The target is the S1-like domain of wheat (Triticum aestivum) eukaryotic translation initiation factor 1A.

Target sequence: DKRELVFKEDGQEYAQVTRMLGNGRCEAICVDGTKRLCHIRGKMHKKVWIAAGDIVLVGLRDYQDDKADVILKYM

Starting nanobody, numbered sequentially along the chain: QWQLVESGGGLVQAGGSLRLSCTASGFISSNSPMGWYRQTAGNEREWVAFIIGGSLTNYADSVKGRFTISRDNAKNTVYLQMNSLKPEDTAVYYCATQLPYGGGRRGGPVYWGQGTPVTVSS

Co-folded model of the target and the binder:
């Protein structure tokens, strides 16, 4: 009911969090095989607890392919 | 040309089990998400479960603990094992996937199967 599969859009990728890095950051392995440093926006960080093992949708960056931004967490 | 076909639906008594299958007519990457949805007459489709990759699974609260999603990539097939069935589980069950999937920056189109009806009698 609450965590239906939101299919990715262009510029996004599915990922699993591998570890938390602190300061609103985590490391995730994306399903394309790329390990990325992911930023968790402050509003999301206050509302949603993210931990290693969680499935997330991330927004990819045009010029920093090793970095991404967490869009949502699949519960 | 490319299609998903569900099977395994039928009539079962409450407390029983069914295993639904969803087979693609072509290759599905292990990275493609697969989801199961269901629809009762007069209502919107509701999400049931999804699997991303080989083992990243999630379930709607109404089925958690009773339903298990899994996939066999060699057979291009995803399964929904439904245990402890209730009359409320009566619905047409649909599978969906997002293709083309190859990683990278594209979302790709979403394909739906045609549905397999499940009836759980009390």
């Amino acid at each position: 009911d609450k965590r239906e599969l939101v299919f990715k859009e262009d510029g996004q990728e599915y990922a699993q969090v591998t570890r938390m890095l602190g300061n609103g950051r985590c490391e995730a392995i994306c399903v394309d095989g790329t390990k990325r440093l992911c930023h968790i926006r402050g509003k999301m960080h206050k509302k949603v607890w993210i931990a290693a093992g969680d499935i997330v949708l991330v927004g990819l960056r045009d010029y920093q392919d090793d970095k991404a931004d967490v869009i949502l967490k699949y519960m | 040309q490319w299609q998903l076909v569900e099977s395994g639906g039928g009539l079962v008594q409450a407390g029983g089990s069914l295993r639904l299958s969803c087979t693609a007519s072509g290759f599905i990457s292990s990275n493609s998400p697969m989801g199961w949805y269901r629809q009762t007459a007069g209502n919107e489709r509701e999400w049931v479960a999804f699997i991303i990759g080989g083992s990243l699974t999630n379930y709607a609260d109404s089925v958690k603990g009773r339903f298990t999603i899994s996939r066999d990539n060699a057979k291009n097939t995803v399964y929904l094992q439904m245990n402890s069935l209730k009359p409320e589980d009566t619905a047409v069950y649909y599978c969906a996937t997002q293709l083309p999937y190859g990683g990278g920056r594209r979302g790709g189109p979403v394909y739906w199967g045609q549905g397999t009806p499940v009836t759980v009698s009390s």

Every structure and outcome here is a computed prediction, not a measurement.

The binder's Phe50, in CDR2, rests against the target's Leu5 and Tyr74. Is mutating Phe50 to Tyr a gain, a loss or a wash?

A wash, by prediction. Tyr50 keeps both contacts and adds a hydrogen bond to the backbone of target Met75. That bond may only repay the cost of taking the hydroxyl out of water. The starting design remains the baseline.

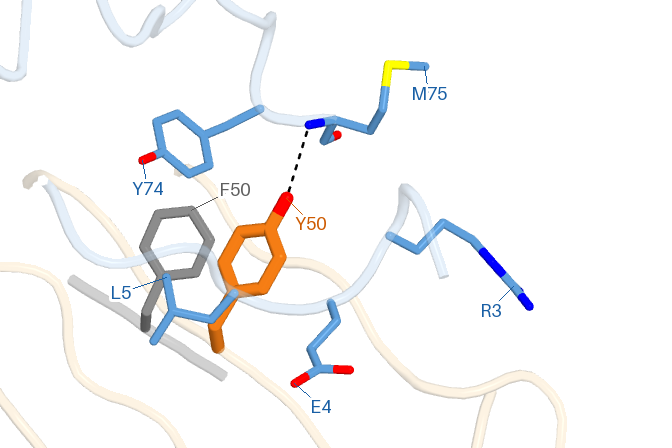
Phe50 to Tyr near target Leu5, Tyr74 and Met75, with the old side chain gray, the new one orange and target residues blue. The close-ups each come from a single predicted structure, whose polar contacts are dashed; some don't hold up in repeat predictions, and the text doesn't count them.

The binder's Tyr101, in CDR3, has no steady contact with the target. How does Tyr101 to Lys affect recognition?

Predicted recognition is essentially the same. Lysine finds no lasting partner either, which probably explains why exchanging a ring for a charge matters so little. Tyr101 stays.

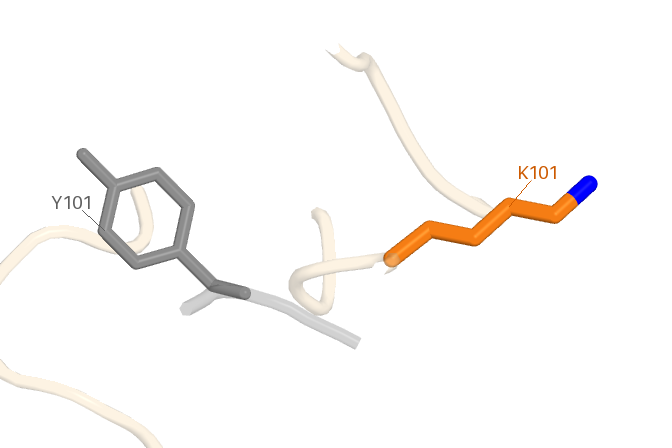
Tyr101 to Lys, with the old binder laid onto the new pose and no target residue close enough to draw.

The binder's Pro33, in CDR1, touches target Leu5, Phe7 and Tyr14. Does Pro33 to Met change how sticky the binder is toward the target?

Yes, it is predicted to become stickier. Met33 keeps those contacts and also reaches target Tyr74. Its long, flexible side chain seems to fill this hydrophobic patch more fully, even though the hydrogen bond from binder Gln98 to target Tyr14 is lost. This mutant becomes the baseline.

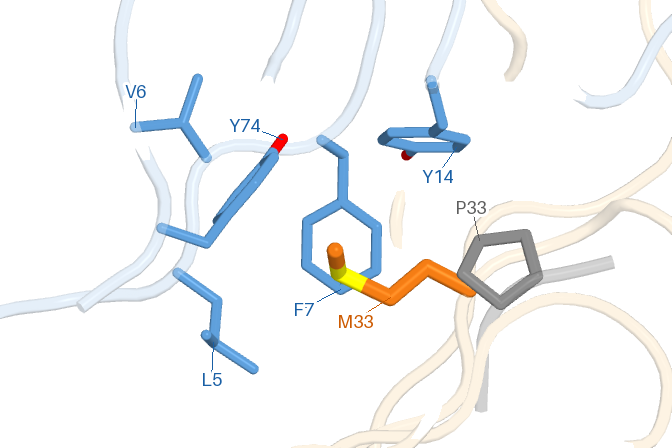
Pro33 to Met among target Leu5, Phe7, Tyr14 and Tyr74.

The binder's Gly104, in CDR3, makes no persistent target contact. What is the binding consequence of Gly104 to Arg?

None, as modelled. Arg104 also lacks a steady partner. Its neighbour Arg105 gains a salt bridge to target Asp10, but with no apparent net benefit, so Gly104 stays.

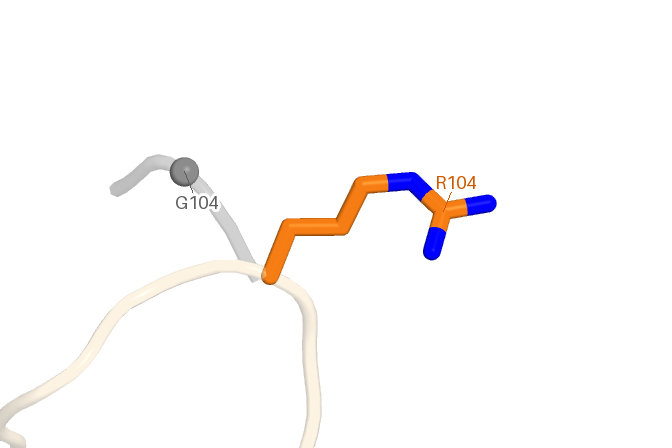
Gly104 to Arg, with the old binder overlaid on the new pose and no target residue near enough to show.

The binder's Ile52, in CDR2, lies against target Tyr14. What happens to affinity on mutating Ile52 to Trp?

Predicted affinity falls sharply. The mutant cannot be placed reliably on the target, so its contacts are unknown. Tryptophan's double ring may be too bulky for the space isoleucine occupies. The baseline is unchanged.

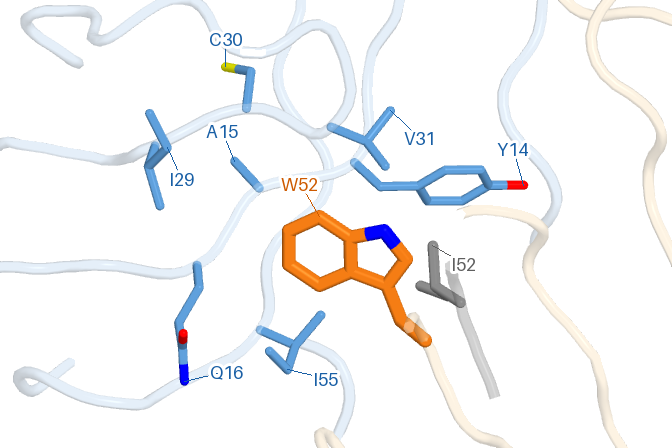
Ile52 to Trp near target Tyr14, Gln16, Val31 and Ile55.

The binder's Gln98, in CDR3, leans on target Phe7 and hydrogen-bonds to the backbone of target Lys8. What is the expected effect of Gln98 to Trp?

It is expected to diminish binding greatly, and no trustworthy arrangement of the complex emerges. A large, rigid ring plausibly cannot reproduce the fit and hydrogen bonding of a slender amide. Gln98 stays.

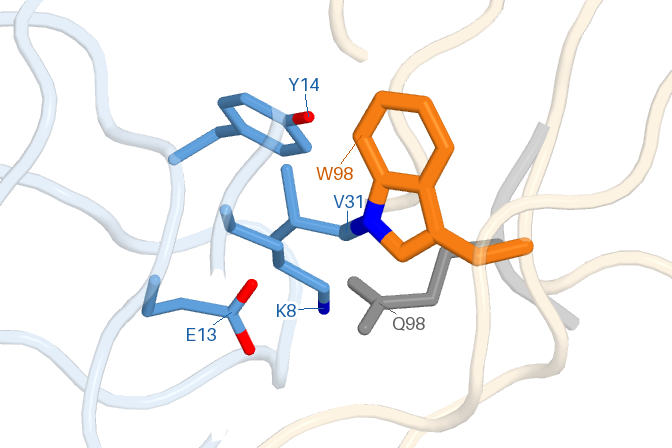
Gln98 to Trp near target Lys8, Glu13, Tyr14 and Val31, with the old binder laid onto the new pose.

The binder's Ile52 still sits against target Tyr14. Is Ile52 to Phe a gain, a loss or a wash?

A predicted loss. Phe52 touches target Val31 and Ile55 as well as Tyr14, but binder Met33 loses its hold on target Tyr14 and Tyr74. Together with the tryptophan mutant, this suggests that an aromatic ring here disturbs the neighbouring packing. Ile52 is retained.

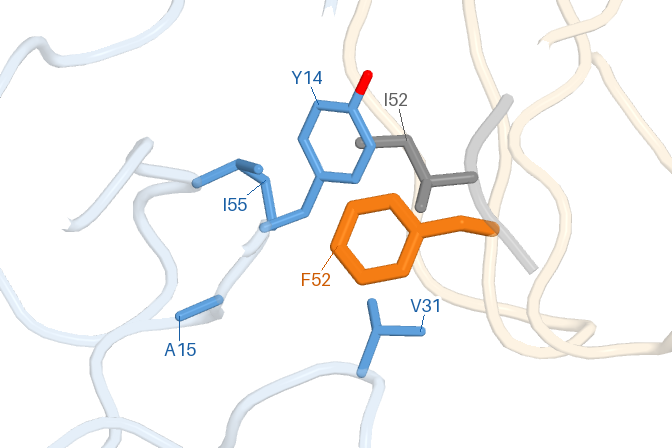
Ile52 to Phe beside target Tyr14, Ala15, Val31 and Ile55.

The binder's Gln98 meets target Phe7 and the backbone of Lys8. What does Gln98 to Leu do to recognition?

Recognition is predicted to suffer badly, with no dependable pose to inspect. Leucine is close to glutamine in size, so bulk alone is unlikely to explain both mutants at this position. Both remove the amide, which points to its hydrogen bonding as important. The baseline keeps glutamine.

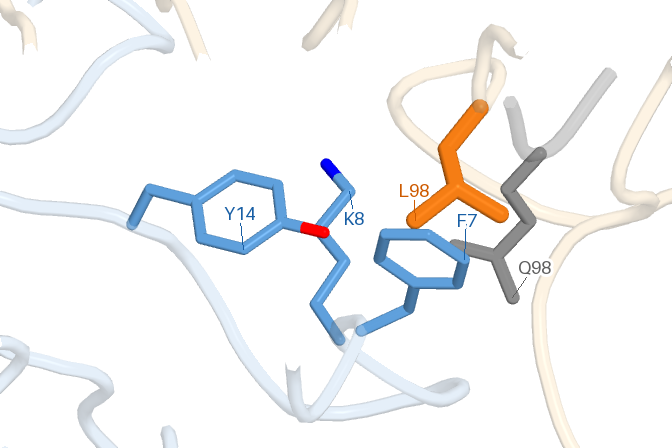
Gln98 to Leu near target Phe7, Lys8 and Tyr14.

The binder's Met33 spans target Leu5, Phe7, Tyr14 and Tyr74. With Met33 to Ala, is the binder more, less or equally sticky?

Less sticky, according to the prediction. Ala33 still touches Phe7 and Tyr14 but no longer reaches Leu5 or Tyr74. A lone methyl group probably leaves the patch underfilled, and Met33 stays.

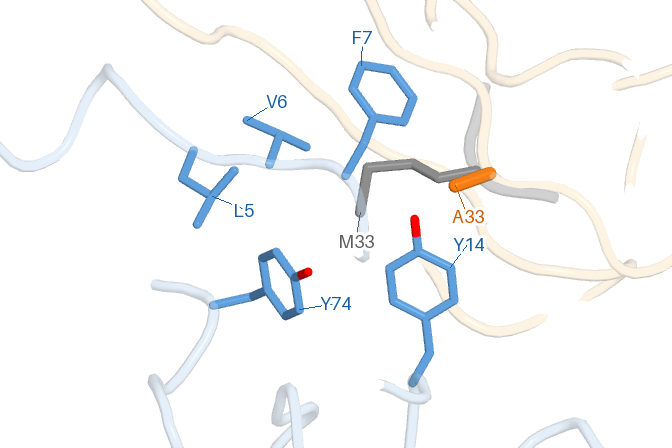
Met33 to Ala among target Leu5, Phe7, Tyr14 and Tyr74.

Starting from those same methionine contacts, what verdict describes the binding consequence of Met33 to Ile?

Decline, as computed. Ile33 holds target Leu5, Phe7 and Tyr14 but misses Tyr74, as proline did. Hydrophobicity alone appears insufficient, since proline, alanine and isoleucine all lack methionine's reach and all fare worse. The baseline stands.

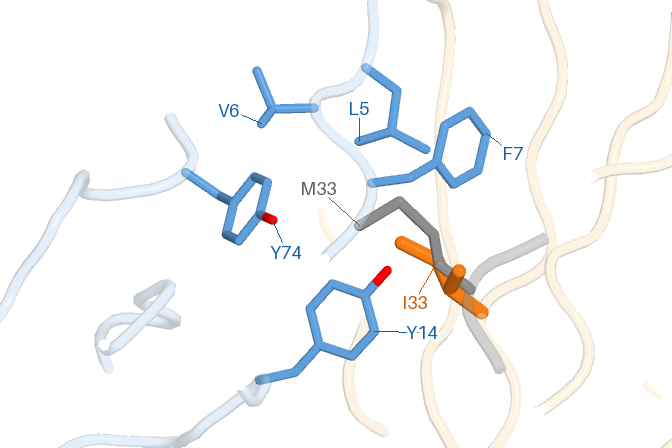
Met33 to Ile among target Leu5, Phe7, Tyr14 and Tyr74.

The binder's Asn58, in CDR2, hydrogen-bonds to the backbone of target Met75. What happens to affinity with Asn58 to Leu?

Predicted affinity rises. Leu58 gives up the hydrogen bond and settles against target Leu5, Ile55 and Tyr74. Burying these largely nonpolar side chains is probably worth more than a polar bond at the end of the target chain. The mutation joins Met33 in the baseline.

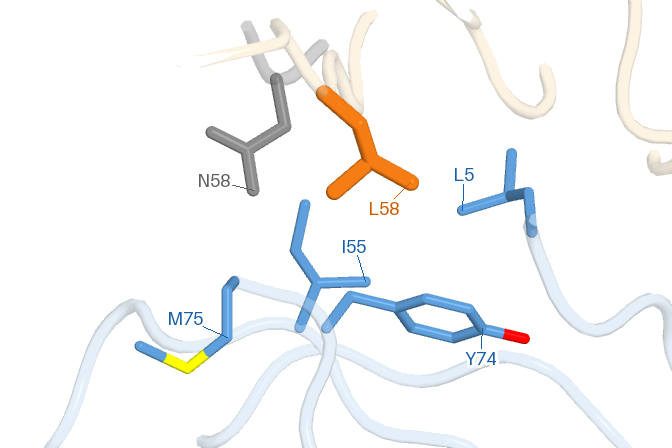
Asn58 to Leu beside target Leu5, Ile55, Tyr74 and Met75.

The binder's Gly107, in CDR3, only grazes target Lys8, Glu9 and Asp10. What effect should Gly107 to Ser have on binding?

It is expected to enhance binding slightly. Ser107 nestles against Lys8 and Glu9, hydrogen-bonds to the Glu9 backbone, and uses its own backbone to bond with Asp10. A small polar residue seems well suited to this charged target loop. Ser107 is carried forward with Met33 and Leu58.

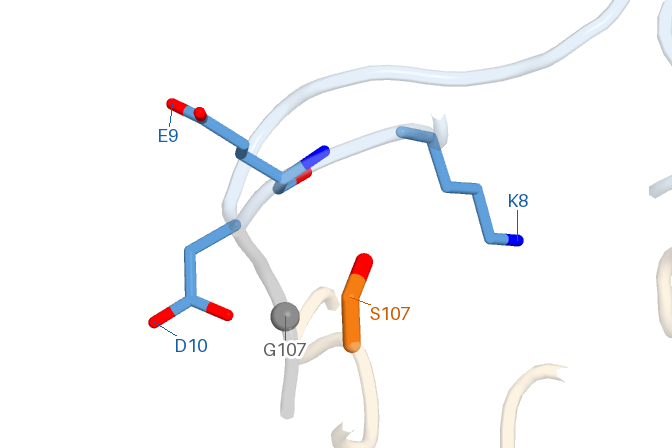
Gly107 to Ser beside target Lys8, Glu9 and Asp10.

The binder's Leu56, in CDR2, rests on target Gln16. Is Leu56 to Ile a gain, a loss or a wash?

A large predicted loss. Ile56 touches target Ile55 instead of Gln16, and binder Ser107 trades its bond to the target's Glu9 backbone for one to the Asp10 backbone. Branching closer to the main chain may alter how CDR2 sits, but these modest shifts do not explain so large a drop. Leu56 stays.

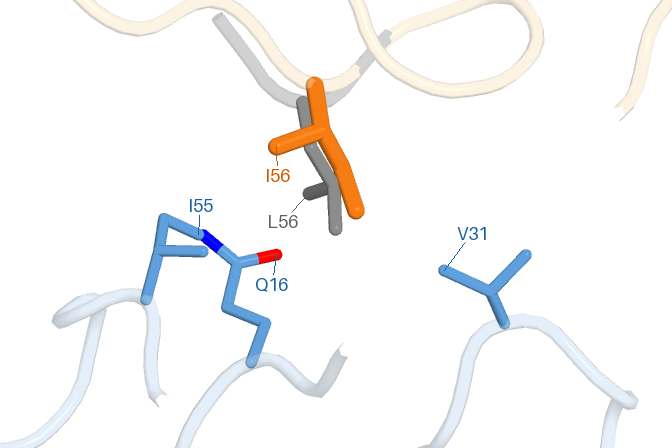
Leu56 to Ile near target Gln16, Val31 and Ile55.

The binder's Leu58 contacts target Leu5, Ile55 and Tyr74. How well is the target recognised after mutating Leu58 to Ile?

Modelled recognition suffers. Ile58 keeps Ile55 and Tyr74 but loses Leu5. Because the two side chains are isomers, shape is the likely cause, with leucine's more distant fork spanning the patch better. Leu58 is retained.

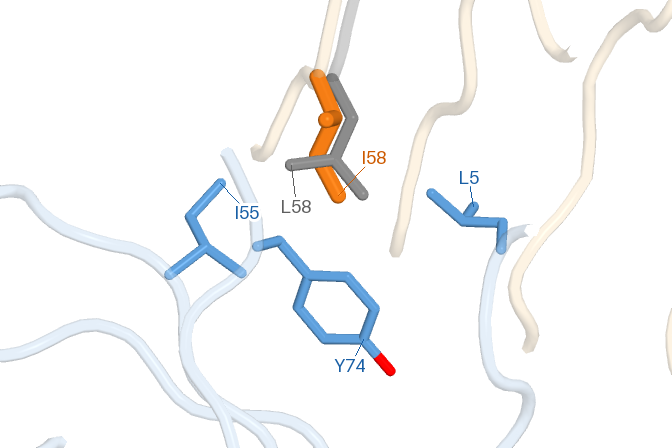
Leu58 to Ile beside target Leu5, Ile55 and Tyr74.

The binder's Val110, in CDR3, touches target Phe7. Does Val110 to Ile alter the binder's stickiness?

No, it is predicted to be about equally sticky. Ile110 meets the same ring and finds no further partner, so the extra carbon appears tolerated without being useful. The baseline keeps Val110.

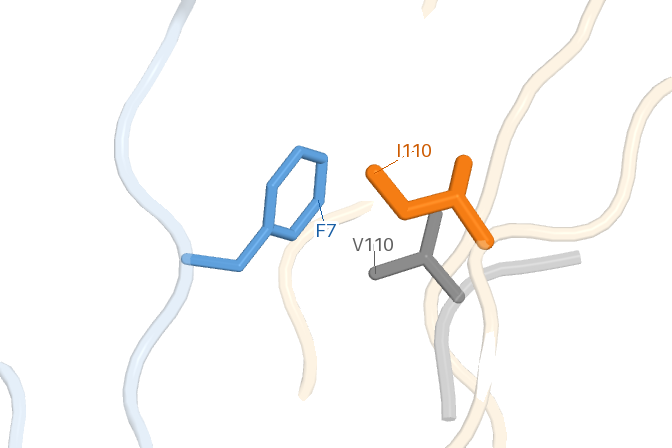
Val110 to Ile beside target Phe7.

The binder's Leu58 lies across target Leu5, Ile55 and Tyr74. What does Leu58 to Asp mean for binding?

Decline, by prediction. Asp58 leaves those residues and touches only target Met75, while binder Trp47 loses its packing against target Arg3 and Glu4. A short, charged side chain is costly to bury and probably cannot cover this nonpolar surface. Leu58 stays.

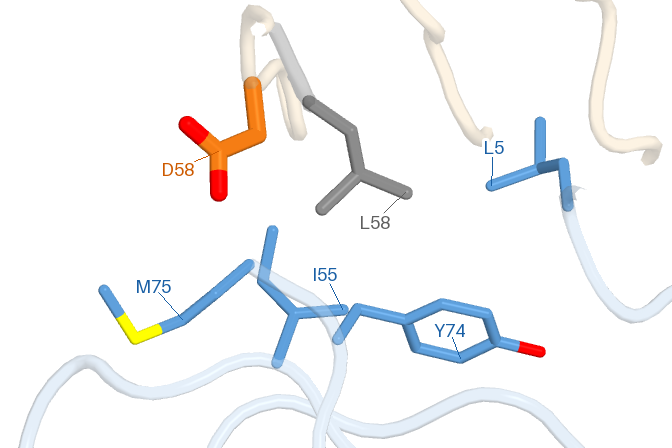
Leu58 to Asp near target Leu5, Ile55, Tyr74 and Met75.

The best design overall combines Pro33 to Met, Asn58 to Leu and Gly107 to Ser. It is predicted to bind far better than the starting nanobody, with moderate confidence in the modelled interface.

Final sequence: QWQLVESGGGLVQAGGSLRLSCTASGFISSNSMMGWYRQTAGNEREWVAFIIGGSLTLYADSVKGRFTISRDNAKNTVYLQMNSLKPEDTAVYYCATQLPYGGGRRSGPVYWGQGTPVTVSS

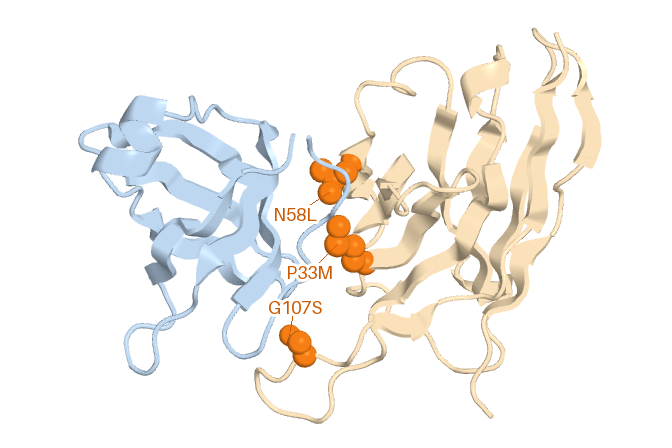
The whole final complex, with the target pale blue, the binder pale orange and side chains that differ from the start as orange spheres.

The predictions favor a binder that covers the target's hydrophobic surface of Leu5, Phe7, Tyr14, Ile55 and Tyr74 with side chains of suitable shape. That means a long, flexible methionine at binder position 33, leucine at 58 and a compact isoleucine at 52, along with leucine at 56 against target Gln16. Binder Phe50 and Val110 add to this packing and tolerate tyrosine and isoleucine, respectively.

Along the target's charged loop, the predictions favor hydrogen bonds to the backbone, from glutamine at binder position 98 and, more modestly, serine at 107. In the final model, the binder's framework residues Tyr37, Glu44 and Trp47 hold the target's N-terminal stretch, binder Asn31 meets target Val31, and binder Arg105 forms a salt bridge with target Asp65, though no mutant tests these positions.

The changes to avoid, as modelled, are aromatic bulk at 52, loss of the amide at 98, shorter side chains at 33, isoleucine at 56 or 58, and aspartate at 58. Positive charge at 101 or 104, where the binder has no steady contact with the target, brings no predicted gain.